The target is a DUF6922 domain-containing protein from Bacillota; the sequence shown may be a single domain of it.

Target sequence: MDSQTQIPEKFKKFFWDIEFEDLDIQRHKAFIITRLLNFGDQDCIKWLFSTYSKGEIKDVVKNSRSLLKKPARFWQLYFDLKEDEMRCFEVFKKMEGMFPF

The site combines helices and loops, with several aromatic side chains among charged and polar ones, and includes the end of the target chain. The binder is a nanobody (VHH), numbered sequentially rather than by an antibody scheme.

Starting binder sequence: QLQLVESGGGLVQPGGSLRLSCAASGFTILRSMMAWVRQPHGKGLEYIATIVPGLGLTYYSDSVKGRFTISRDNAKNTLYLQMNSLKPEDTAMYYCARLYFDEEIRLSYKGQGTQVTVSS

At the start, the binder's second complementarity-determining region (CDR2) lies against target Lys13, Phe14, Trp16 and Phe39, its CDR3 reaches target Arg65 and Ser66, and its framework meets the target's tail, Met98 to Phe101. All structures and binding effects here are computed, and only experiments could confirm them. Each round is compared with the baseline, the best design so far.

Round 1. What does p.Leu55Tyr, in CDR2, do to predicted binding?

Result: The edit is predicted to impair binding, and Leu55 stays. The leucine rests against target Lys13, Phe14, Trp16 and Phe39, whereas the tyrosine variant cannot be placed reliably on the target. A larger ring with a polar hydroxyl may fit poorly in this mostly hydrophobic patch.

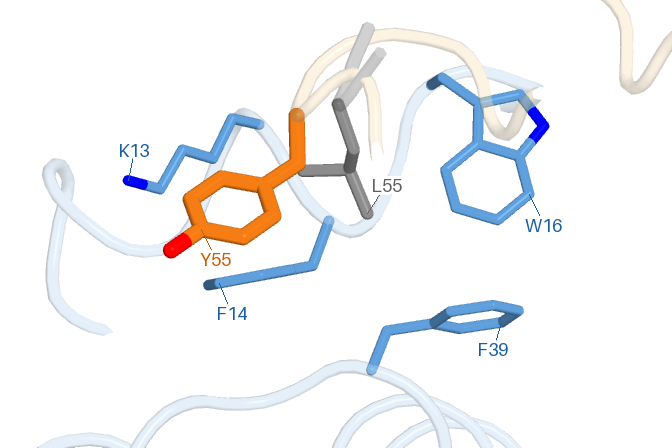
The p.Leu55Tyr edit, with the old side chain in gray, the new one in orange, and target Lys13, Phe14, Trp16 and Phe39 in blue. Each close-up shows one of several predicted models, with close polar atoms joined by dashes; a bond that most other predictions lack is treated as absent in the text.

Round 2. How does p.Leu55Ile fare at the same position?

Result: Predicted binding is essentially unchanged, so the baseline keeps leucine. Isoleucine holds on to target Lys13, Phe14 and Phe39 but not Trp16. Taken with the tyrosine variant, this suggests that a medium-sized aliphatic side chain matters more here than its exact branching.

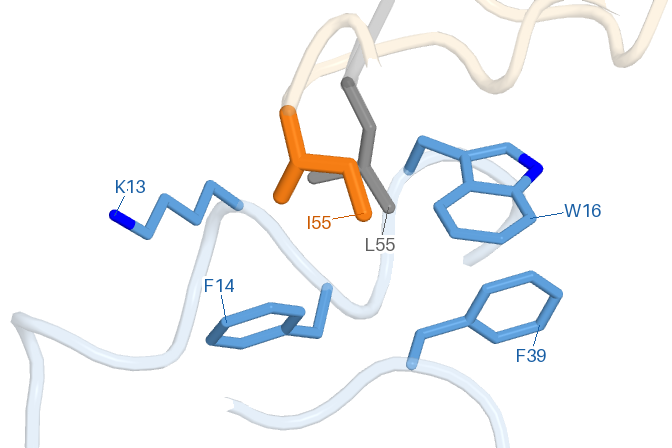
The p.Leu55Ile edit beside target Lys13, Phe14, Trp16 and Phe39.

Round 3. What follows from p.Arg31Tyr, in CDR1?

Result: Predicted binding is greatly reduced, and the edit is dropped. Arg31 only grazes target Trp16, Asp17 and Ile18, yet with tyrosine there is no dependable model of the complex. Such light contacts do not explain so large an effect, though a positive charge may suit a target loop bearing Asp17 and Glu19.

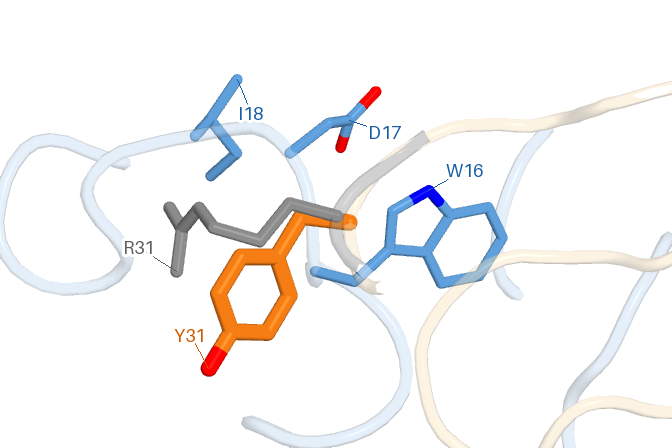
The p.Arg31Tyr variant laid onto the earlier design's pose, with target Trp16, Asp17 and Ile18.

Round 4. How does p.Thr50Val, at the base of CDR2, compare with the baseline?

Result: The modelled interface improves, and Val50 is carried forward. Threonine touches target Phe101, while valine lies against target Phe99 and Pro100. Binder Tyr47 also gains a hydrogen bond between its backbone and that of target Met98. Exchanging a hydroxyl for a methyl at nearly constant size probably suits this nonpolar tail.

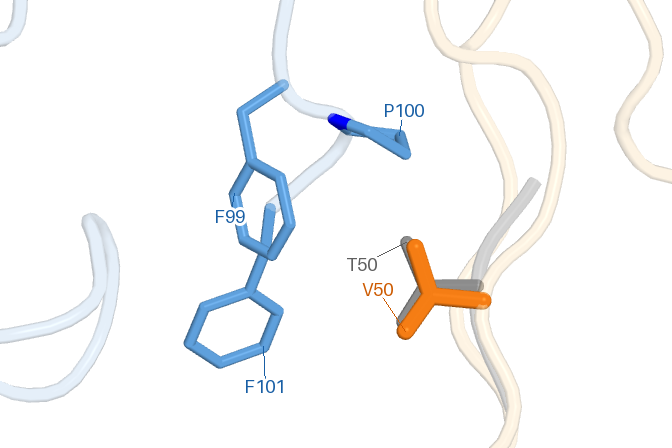
The p.Thr50Val edit with target Phe99, Pro100 and Phe101.

Round 5. What is the effect of p.Phe101Ile, in the binder's CDR3?

Result: The variant is expected to be a stronger binder and becomes the baseline. The phenylalanine contacts target Phe39 and Leu68, and isoleucine retains only Phe39. Losing a contact does not account for the gain; the smaller, beta-branched residue may simply sit more comfortably in the loop.

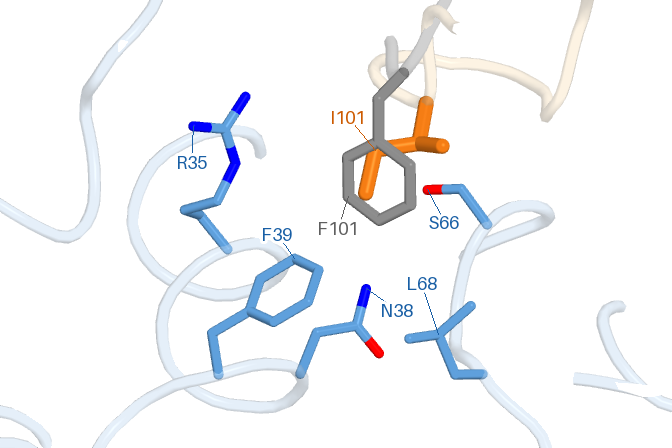
The p.Phe101Ile edit among target Arg35, Asn38, Phe39, Ser66 and Leu68.

Round 6. What happens with p.Pro53Met, in CDR2?

Result: The two designs are about level by the score, and Pro53 stays. Proline leans on target Trp16, whereas methionine finds no lasting partner. Binder Leu55 picks up contact with Trp16 relative to this baseline, which may offset the loss.

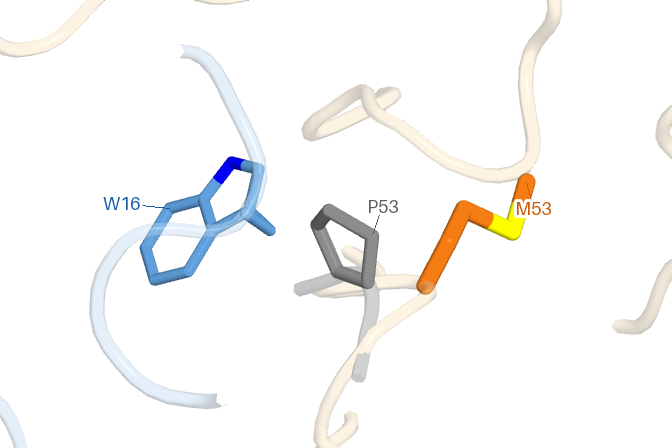
The p.Pro53Met edit next to target Trp16.

Round 7. How does the design respond to p.Arg31Gly, in CDR1?

Result: The modelled interface deteriorates sharply, so Arg31 is retained. In this baseline the arginine donates a hydrogen bond to the backbone of target Ile18, while glycine merely brushes Trp16. Since a large aromatic and the smallest residue both fare badly, arginine's reach, charge and hydrogen bonding probably count for more than bulk.

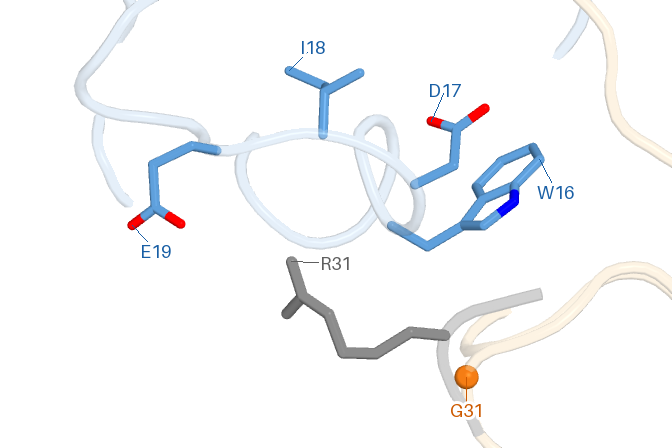
The p.Arg31Gly edit beside target Trp16, Asp17, Ile18 and Glu19.

Round 8. What comes of p.Tyr59Thr + p.Ile101Leu, just after CDR2 and within CDR3?

Result: The pair is inferior by the score, and neither edit is kept. Tyr59 lies against target Phe101, which the shorter threonine hardly reaches, while binder Leu101 meets target Phe39 as isoleucine does. Binder Met33 gains contact with target Phe101, and binder Tyr47 gains target Pro100 but loses its backbone hydrogen bond to Met98. The lost ring contact or hydrogen bond could be responsible, but the two edits cannot be separated.

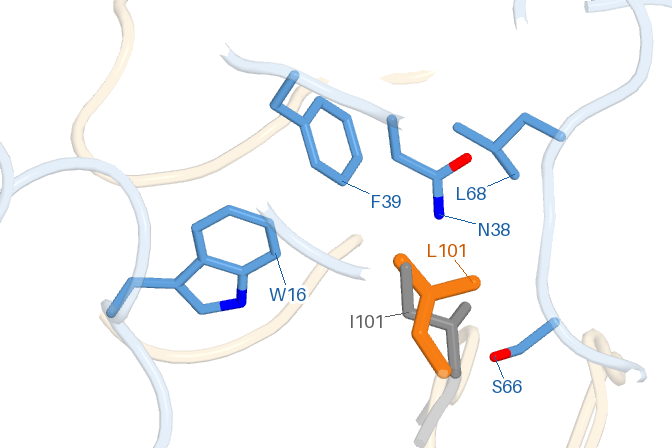
The p.Ile101Leu edit with target Trp16, Asn38, Phe39, Ser66 and Leu68.

Round 9. What does p.Ile105Leu, in CDR3, do?

Result: It is predicted to impair binding severely, and Ile105 stays. Isoleucine nestles against target Ser66 and Phe99, but the leucine variant has no trustworthy binding arrangement. The two residues are isomers of similar hydrophobicity, so shape or backbone preference is the likely difference.

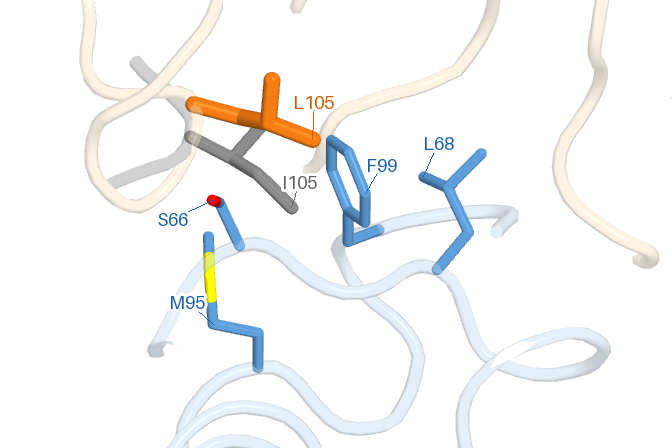
The p.Ile105Leu edit among target Ser66, Leu68, Met95 and Phe99.

Round 10. How does p.Gly54Asn, in CDR2, fare?

Result: Predicted binding is improved, and Asn54 joins the baseline. Glycine scarcely meets target Lys13, whereas asparagine settles against it. A small polar side chain plausibly adds contact while tolerating the turn geometries that glycine often occupies.

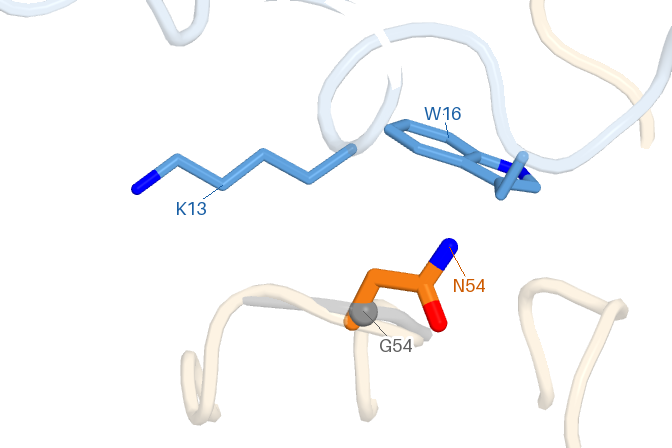
The p.Gly54Asn edit beside target Lys13 and Trp16.

Round 11. What is the effect of p.Pro53Val + p.Ser108Asp, in CDR2 and near the end of CDR3?

Result: The pair is superior by the score, and both edits are carried forward. Valine gives up proline's contact with target Trp16, and position 108 has no persistent target contact before or after. Elsewhere, binder Arg31 gains a hydrogen bond to the backbone of target Ile18, a bond that comes and goes between models. Binder Asn54 trades packing against target Lys13 for a hydrogen bond to its backbone, binder Leu55 gains target Trp16, and binder Glu104 stops packing against target Arg65. Removing proline may let CDR2 resettle, but neither edit can be credited alone.

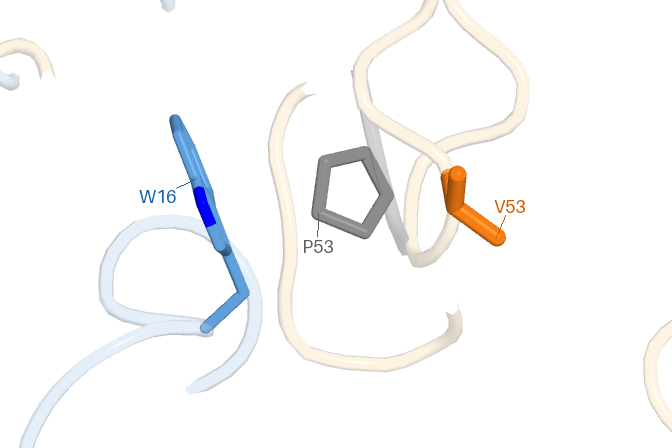
The p.Pro53Val edit next to target Trp16.

Round 12. What happens with p.Asn54Trp, in CDR2?

Result: The variant is expected to be a much weaker binder, so Asn54 remains. Asparagine hydrogen-bonds to the backbone of target Lys13 and touches Trp16; tryptophan touches both but lacks the bond. Binder Tyr59 loses target Leu68 and binder Asp102 loses target Phe31, although binder Tyr47 gains target Phe101. The bulky ring seems both to remove a polar anchor and to shift the wider interface.

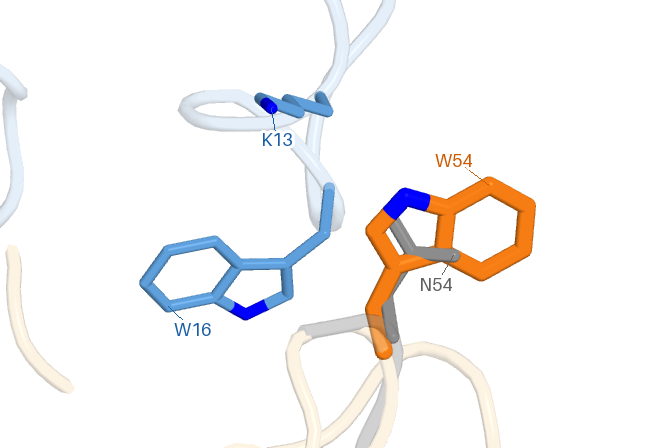
The p.Asn54Trp edit with target Lys13 and Trp16.

Round 13. How does p.Arg31Thr + p.Glu103Arg, in CDR1 and CDR3, compare?

Result: Predicted binding is greatly reduced, and both edits are dropped. In the baseline, Arg31 bonds to the backbone of target Ile18, and Glu103 skims target Arg65 and Ser66. The variant's placement is too uncertain to assign contacts. Losing Arg31 fits the earlier rounds, but a new positive charge near target Arg65 could also contribute.

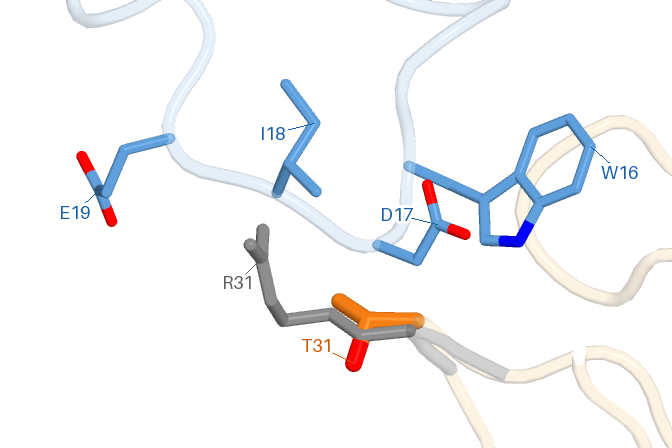
The p.Arg31Thr edit, with the variant laid onto the earlier design's pose, beside target Trp16, Asp17, Ile18 and Glu19.

Round 14. What follows from p.Val52Leu + p.Tyr59Trp, in and just after CDR2?

Result: The modelled interface deteriorates markedly, and the baseline stands. Leu52 contacts target Trp16 and Phe39, as valine does. Trp59 keeps tyrosine's contacts with target Phe39 and Phe101 but exchanges Leu68 for Pro100. Binder Met33 gains target Phe101, while binder Leu55, Leu57 and Asp102 lose target Trp16, Phe39 and Phe31, respectively. Two enlarged side chains may push their neighbors off the surface, though the share of each is unknown.

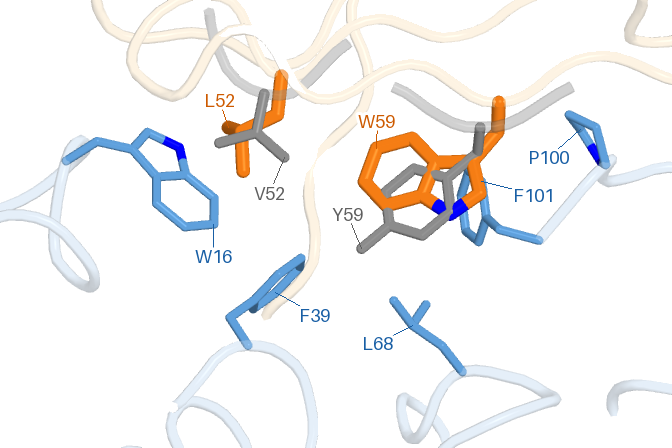
The p.Val52Leu + p.Tyr59Trp edits among target Trp16, Phe39, Leu68, Pro100 and Phe101.

Round 15. What does p.Tyr100Lys, in CDR3, do?

Result: The edit is predicted to improve binding and is kept. Neither residue makes sustained contact with the target, and binder Asp102 loses its contact with target Phe31. The contacts leave the gain unexplained; an indirect effect on loop shape or charge is possible.

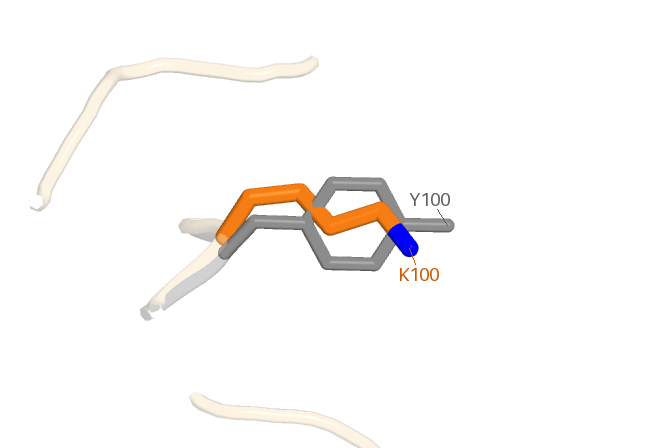
The p.Tyr100Lys edit, with no target residue close enough to be drawn.

Round 16. How does the design respond to p.Asp102Thr, in CDR3?

Result: Predicted binding is about the same, and Asp102 stays. Its backbone hydrogen bond to target Ser66 fades to a glancing contact with threonine. Binder Ile101 loses a backbone hydrogen bond to target Arg35 but gains contact with Trp16, and binder Glu104 comes to rest against target Arg65. The added packing may balance the lost bonds.

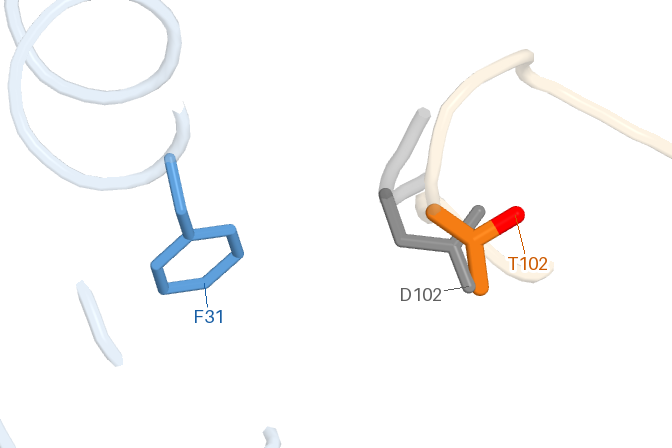
The p.Asp102Thr edit beside target Phe31.

The best design overall is the one from round 15, carrying p.Thr50Val + p.Pro53Val + p.Gly54Asn + p.Tyr100Lys + p.Phe101Ile + p.Ser108Asp. It is far superior to the starting design by the score, and its interface is predicted with confidence.

Final binder sequence: QLQLVESGGGLVQPGGSLRLSCAASGFTILRSMMAWVRQPHGKGLEYIAVIVVNLGLTYYSDSVKGRFTISRDNAKNTLYLQMNSLKPEDTAMYYCARLKIDEEIRLDYKGQGTQVTVSS

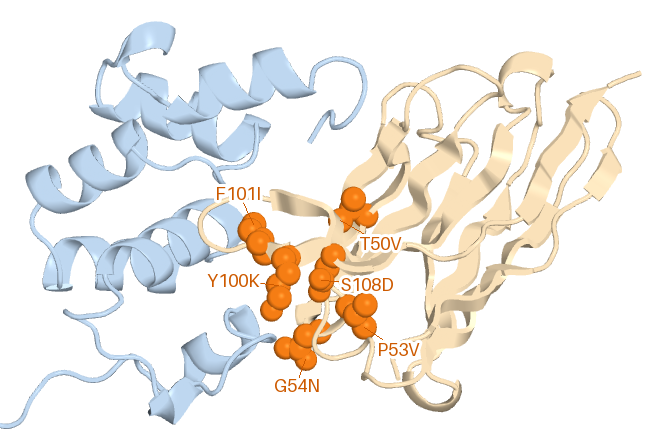
The whole final complex, with the target in pale blue, the binder in pale orange, and side chains that differ from the start as orange spheres.

For this target, the predictions favor moderately sized aliphatic side chains against its aromatic surface. Binder Val52, Leu55, Leu57 and Ile101 together cover target Phe14, Trp16 and Phe39. The target's tail, Met98 to Phe101, is met by binder Val50 and Ile105 and by the tyrosines at 47 and 59. Valine is preferred to threonine at binder position 50, and isoleucine to phenylalanine at 101.

Around this core, the predictions favor specific polar partners. Binder Arg31 hydrogen-bonds to the backbone of target Trp16 and Ile18 and forms a salt bridge with Glu19. Binder Asn54 bonds to the backbone of target Lys13, and binder Glu103 pairs with target Arg65. Backbone hydrogen bonds link binder Tyr47, Ile101 and Asp102 to target Met98, Arg35 and Ser66, respectively, although threonine at 102 does about as well without the last two. Binder positions 53, 100 and 108 make no lasting contact in the final model and appear to offer room for variation.

The predictions argue against replacing binder Arg31, placing bulky aromatics at 54 or 55, and enlarging 52 and 59 together. Tyr59 is best kept, though its replacements are tested only alongside other edits. Even a conservative swap depends on its setting: exchanging leucine and isoleucine is tolerated at 55 but is predicted to be very costly at 105.